# Substitutions in a minibinder against salivary protein 15a

The target is salivary protein 15a from Phlebotomus duboscqi.

Target sequence: ETPSQKCEEKYKGNTDKISCLHHCKYQYYGFIDVNYNIAQSEIRKFSNVLMDYGVVDKSKKRELKKVMHECAKQVKKEARKDSHWLNCRTSINYYRCVLTSKLIGPQRFDKAIQDYDKTISV

Starting binder sequence: MSELIKKISDENLFKIVEEIVEIIKKEKDPKKKEKFFRELIEALKKKNFTGAPFVVLDHEKLDKEDKKIAKKVLEEILNK

Computed backbone of the complex, before any changes:
């Protein structure tokens, strides 16, 4: 069972919590932790996946991690305003923030994440 | 609307999504709003933007009524 399959089943028919579906997947990928924090280990995992799948060149590792760190700080600040919806929104806001940097195109990014998802058994 | 959707690309994805959300927000007819959401979400899927529908559905500029319409559309598309 992949993270997508598990998270989609968990939130099937519950469209009010669609952001929590996104968070569920990102948690299994290691890009965000169970408490909605994005620390150095999560940033390292995320950036390594993108470089391993060739969507970001290794020569841009430093720039990519800087963007991820800045985005993590921004979304953590928003999460402290703490409603249940806002906490789950952390992962989708993080996704949007990283892609707004234009280091990678959304299509290549989404493809890489889909391929990574298939390698994980949960 | 259809002209904006045709312009969607990697470079301008979130800018155009924002523009379309503004158009949908200003539309008074719920049936037209539903049509616009459907066109947007279907185009995002066709162009393999698999993350962007989440941004549309939970967009901060949409009120509760608009979010209900968007959620209905997504359910219909996912149940295909």
């Amino acid at each position: 069972e992949t993270p997508s399959q598990k998270c989609e089943e968990k939130y099937k028919g519950n469209t009010d919590k669609i952001s929590c579906l996104h968070h569920c997947k990102y948690q299994y990928y290691g890009f965000i932790d169970v408490n909605y924090n994005i620390a150095q280990s999560e940033i390292r995992k995320f950036s390594n996946v993108l470089m391993d799948y060739g969507v970001v060149d290794k020569s841009k590792k430093r720039e990519l991690k800087k963007v991820m760190h800045e985005c993590a700080k921004q979304v953590k600040k928003e999460a402290r305003k703490d409603s249940h919806w806002l906490n789950c929104r952390t992962s989708i806001n993080y996704y949007r923030c990283v892609l707004t940097s234009k280091l990678i195109g959304p299509q290549r990014f989404d493809k890489a994440i889909q391929d990574y998802d298939k390698t994980i058994s949960v | 609307m259809s002209e904006l959707i045709k312009k969607i690309s990697d470079e301008n994805l979130f800018k155009i999504v924002e523009e379309i959300v503004e158009i949908i927000k200003k539309e008074k007819d719920p049936k037209k709003k539903e049509k616009f959401f459907r066109e947007l979400i279907e185009a995002l899927k066709k162009k393999n933007f698999t993350g962007a529908p989440f941004v549309v559905l939970d967009h901060e500029k949409l009120d509760k009524e608009d979010k209900k319409i968007a959620k209905k559309v997504l359910e219909e598309i996912l149940n295909k």

All structures and effects on binding here are computed predictions, not measurements.

## Helix 2 and the polar contacts

Does E22→A in the binder leave binding unchanged? No, predicted binding rises sharply. Neither side chain at this helix 2 position keeps contact with the target. Elsewhere, binder T50 and D58 gain hydrogen bonds to target Q114 and N93 respectively, while D58 loses its bond to target S19. These indirect shifts do not clearly explain the gain. The candidate becomes the reference, the best design so far, on which further substitutions are made and judged.

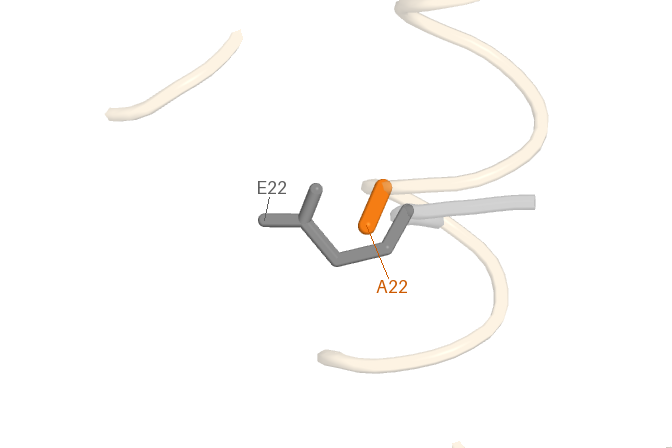
E22→A, with the old side chain gray and the new one orange; target residues, blue in close-ups, are too distant to be drawn here. Only one of the repeated predictions is pictured each time, with dashes for its possible hydrogen bonds; the description keeps to bonds found in a majority of the models.

Does the variant with D10→N, T50→S and E75→A lose affinity for the target? Yes, much of its predicted affinity is lost, and it has no reliable placement. In the reference, binder loop residues D10 and T50 hydrogen-bond to target Q107 and Q114 respectively, while E75 in helix 5 lies against target G13, T15 and I18. Alanine may be too short to cover that patch, but no substitution is isolated.

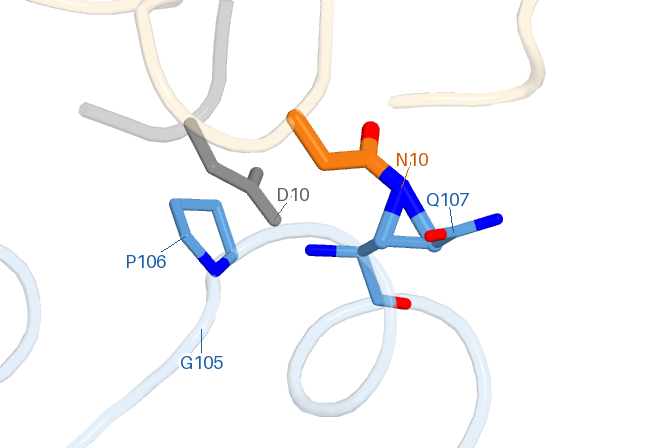
D10→N beside target G105, P106 and Q107.

Only variants that improve binding are worth keeping, so does T50→S with D58→E and K71→H qualify? It qualifies; predicted binding goes up. Binder S50 keeps its backbone hydrogen bond to target D110. In helix 4, E58 retains the salt bridge to target R89 and trades a hydrogen bond with target N93 for one with S19, plausibly through its longer reach. In helix 5, H71 rests on target T15 and I18 as lysine did, without the bond to the D16 backbone. The substitutions share the credit, and all enter the reference.

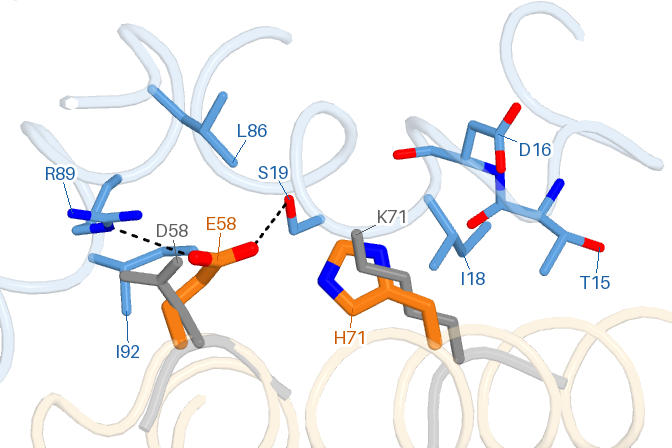
D58→E and K71→H among target T15, D16, I18, S19, R89 and I92.

## Helices 4 and 5 and the loop at position 10

Does N79→G leave binding unchanged? No, predicted binding falls steeply, with no dependable pose. Binder N79, near the end of helix 5, only grazes target K12, which hardly accounts for the loss. Glycine's flexibility may destabilize the helix.

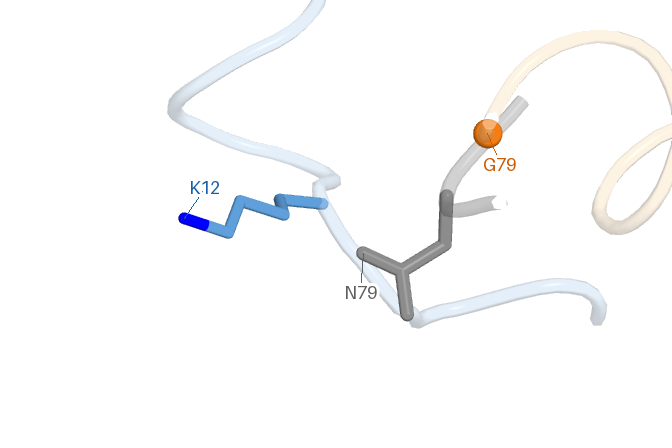
N79→G near target K12.

Does combining D10→N, K28→N and A52→S cost affinity? Yes, the predicted loss is large, and the bound arrangement becomes uncertain. In the reference, binder D10 lies along target G105, P106 and Q107, loop residue K28 has no lasting contact, and A52 in helix 4 brushes target Y95. Serine favors helices less than alanine does, but its effect cannot be separated from the others.

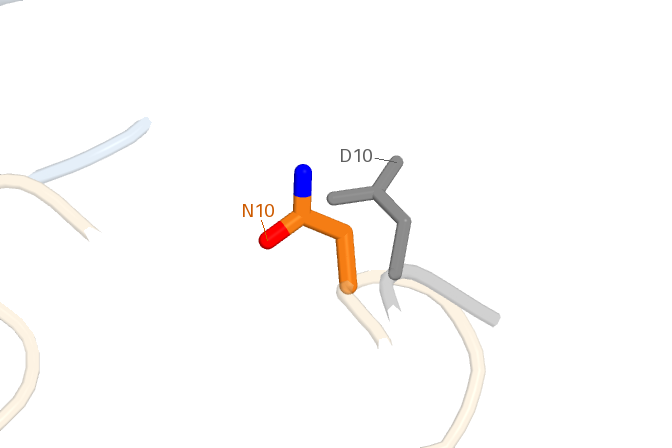
D10→N, with the old binder laid onto the new pose and no target residue near enough to draw.

If the budget covers only better binders, does K67→Q qualify? It doesn't; modelled binding goes down. Binder K67 in helix 5 sits near target R89, another positive charge, and neutral glutamine makes only glancing contact there. Relieving repulsion would ordinarily help. However, binder G51 loses its backbone bond to target D110, and E75 leaves target T15. Those losses may outweigh new contacts, such as binder F14 against target T100.

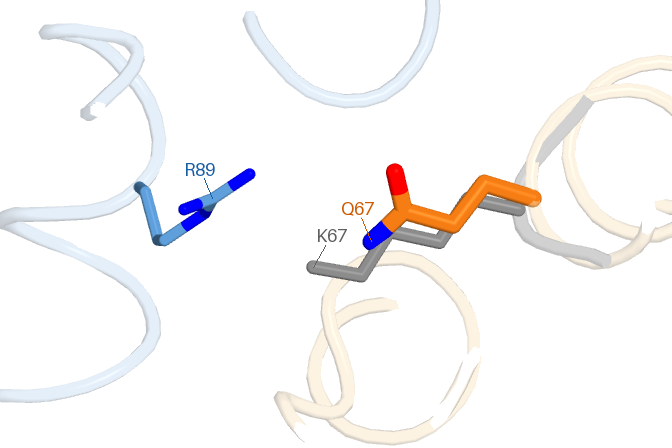
K67→Q beside target R89.

Is binding the same after F54→Y? No, it is predicted to drop greatly, and no convincing complex emerges. Binder F54 in helix 4 nestles among target S19, L21, H22 and I92. Tyrosine adds only a hydroxyl, which suggests that this site lacks either room or a hydrogen-bond partner for it.

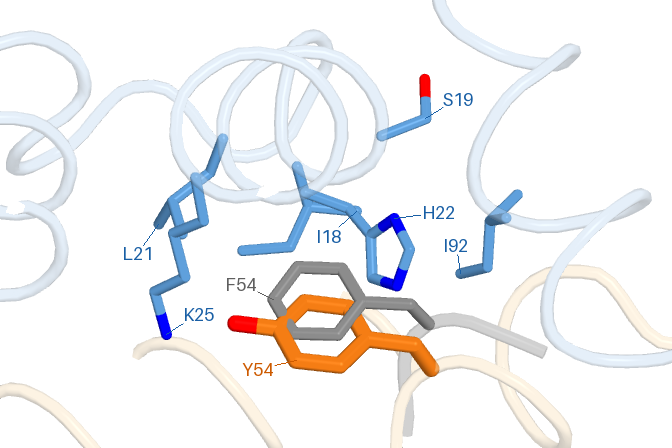
F54→Y among target I18, S19, L21, H22, K25 and I92.

Does the D10→Q variant lose affinity? Yes, computed affinity is far lower, and the binder cannot be placed with confidence. Binder D10 fits against target G105, P106 and Q107 and hydrogen-bonds to the Q107 backbone. Glutamine removes the charge and adds a methylene. The extra length may spoil that close fit, though this candidate alone cannot separate length from charge.

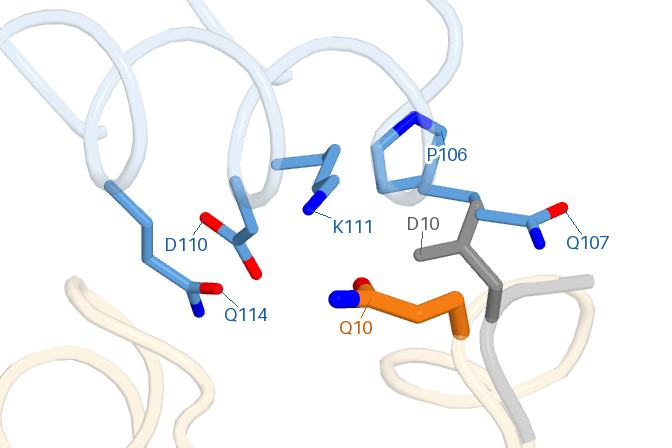
D10→Q, with the old binder laid onto the new pose, near target P106, Q107, D110, K111 and Q114.

Does D10→N with H71→R earn a place as an improvement? It doesn't; predicted binding is flat, and the reference stands. Binder N10 keeps the bond to the target Q107 backbone and adds one to its side chain, so charge appears dispensable here. Binder R71 stays on target I18 but exchanges T15 for W85, and the salt bridge from binder E58 to target R89 disappears. Gains and losses may cancel.

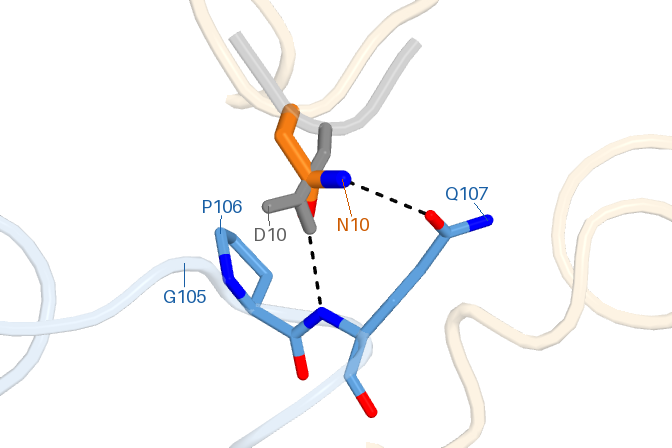
D10→N against target G105, P106 and Q107.

Do E58→D and H71→R together leave binding unchanged? No, predicted binding goes down. Binder D58 still pairs with target R89 but gives up S19 for a hydrogen bond to N93. Binder R71 adds target D16 to the T15 and I18 contacts of histidine. Since R71 also appears in the previous, neutral candidate, the shorter acid is the likelier cause, though it is not tested alone.

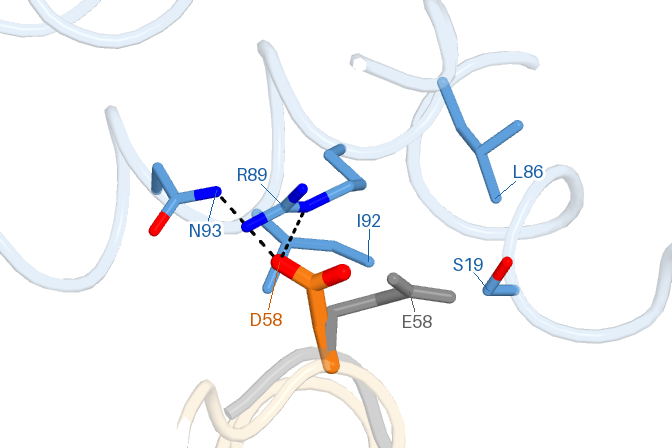
E58→D among target S19, L86, R89, I92 and N93.

Does the variant with K47→D, H71→V and E75→V lose affinity? No, predicted affinity is preserved, though the reference stays. Binder position 47, in helix 3, bonds to target Q107 through its backbone with either side chain. Both valines retain contact with target T15 and I18, although V75 cannot make glutamate's hydrogen bond to the target G13 backbone. Covering this patch may matter more than polar bonding to it, but a new salt bridge from binder D10 to target R108 could also compensate.

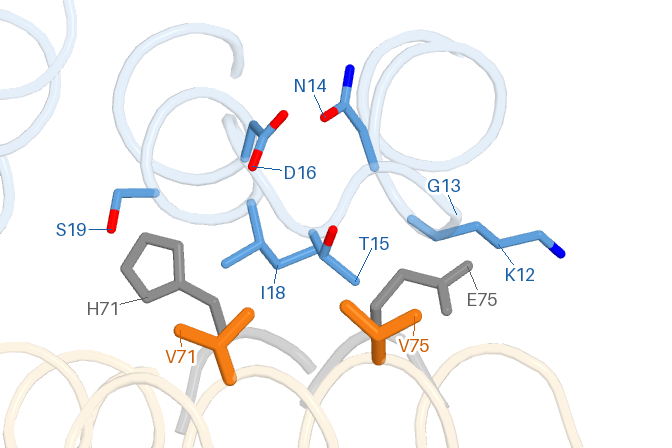
E75→V and H71→V beside target G13, T15, I18 and their neighbors.

With stronger binding as the requirement, does D10→L with F54→S qualify? It doesn't; expected binding is far weaker, with no trustworthy pose. Leucine cannot reproduce the hydrogen bond from binder D10 to the target Q107 backbone. Serine removes the ring that lies against target L21, H22 and I92. Either loss could be responsible.

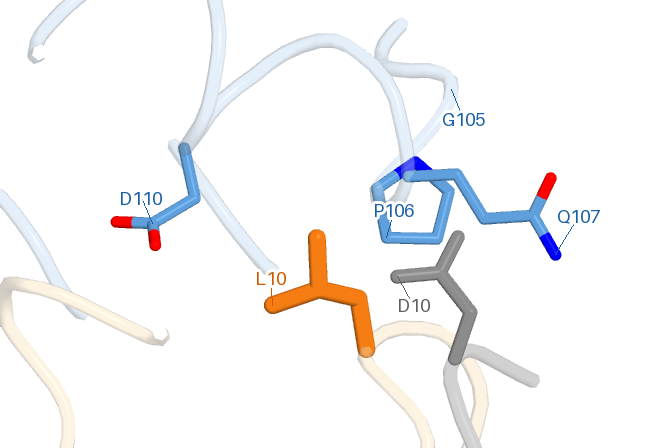
D10→L near target G105, P106, Q107 and D110.

Does D10→N with H59→S leave binding unchanged? No, predicted binding goes up slightly. Binder N10 preserves aspartate's contacts with target G105, P106 and Q107 and adds a hydrogen bond to the Q107 side chain. Its amide can both donate and accept hydrogen bonds, which may suit this loop. Binder loop position 59 has no persistent contact before or after, but could contribute indirectly. Both substitutions join the reference.

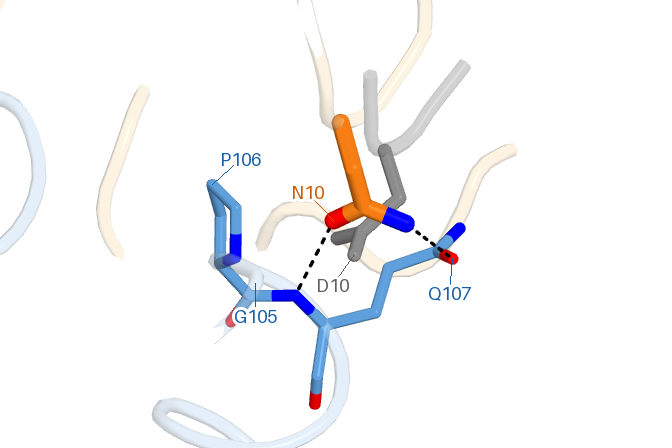
D10→N alongside target G105, P106 and Q107.

## Helix 3 and its surroundings

Does the variant with E18→D and K47→E lose affinity? Probably, although the predicted loss is uncertain. In binder helix 2, D18 forms a salt bridge to target R96, where E18 had no stable contact. Binder E47 keeps lysine's backbone bond to target Q107. These contacts do not explain a decline, and neither substitution is kept.

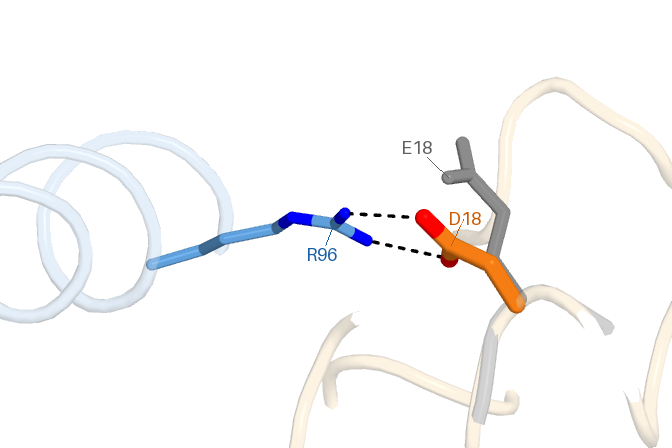
E18→D beside target R96.

Does K47→E alone qualify as an improvement? It doesn't; predicted binding falls sharply, leaving no reliable pose. Binder K47 bonds to target Q107 through its backbone, which glutamate could also do. Charge reversal is an incomplete explanation, since the candidate containing D47 holds level and E47 fares less badly alongside D18. The effect seems to depend on the surrounding sequence.

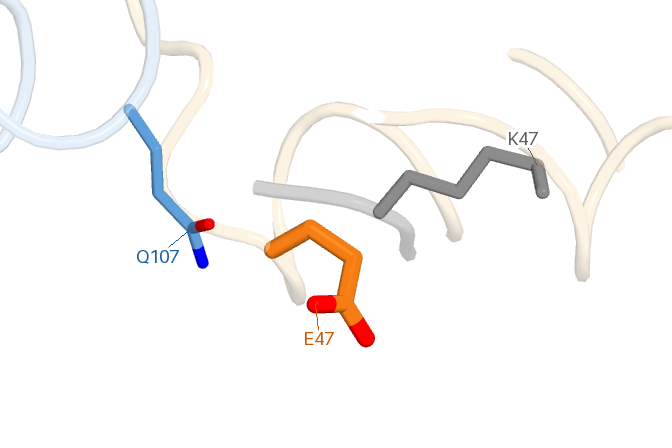
K47→E near target Q107.

Do K47→E, A52→S and I77→V together leave binding unchanged? No, modelled binding is much weaker, and the binder's placement is unresolved. In the reference, binder K47 bonds to target Q107, A52 lightly meets target Y95, and I77 in helix 5 has no regular target contact. K47→E alone gives a large loss, so this result says little about the other two.

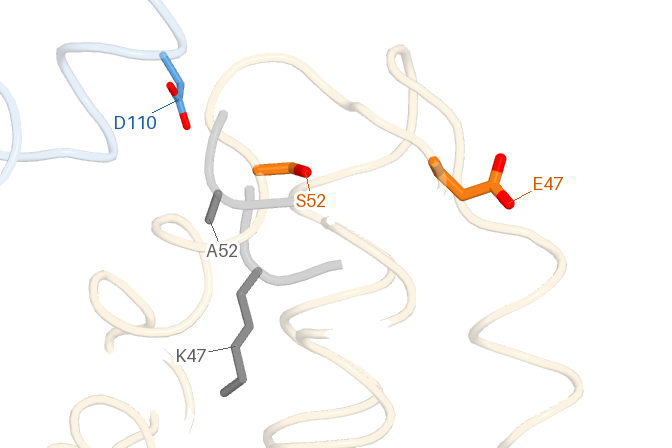
A52→S and K47→E with target D110.

## The whole interface

The best design overall carries D10→N, E22→A, T50→S, D58→E, H59→S and K71→H. Its interface is confidently modelled, and it is predicted to bind far better than the start.

Final binder sequence: MSELIKKISNENLFKIVEEIVAIIKKEKDPKKKEKFFRELIEALKKKNFSGAPFVVLESEKLDKEDKKIAHKVLEEILNK

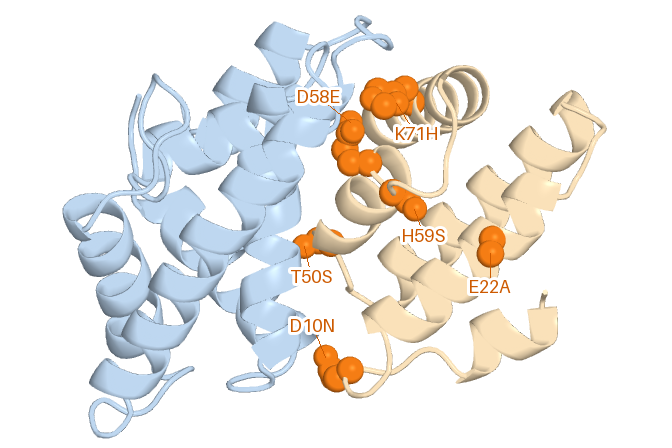
The final complex, with the target pale blue, the binder pale orange and side chains that differ from the start as orange spheres.

The predictions favor phenylalanine at binder position 54, against target L21, H22 and I92, and probably glutamate over aspartate at 58, spanning target S19 and R89. At binder position 10 they favor a short polar side chain, asparagine or aspartate, bonded to the target Q107 backbone. Binder positions 71 and 75 cover target T15 and I18, where histidine and glutamate serve and valines appear tolerated. Away from the interface, alanine is strongly preferred to glutamate at binder position 22.

Binder L13, F14, F49 and V55 supply nonpolar contact around target Y95, L99 and P106, though alternatives are untested. The binder backbone at 47, 50 and 51 bonds to target Q107 and D110.

The predictions argue against the binder substitutions F54→Y, D10→Q, N79→G, K67→Q and K47→E, each harmful alone. They also caution against assuming that an added salt bridge or a relieved repulsion will improve the design.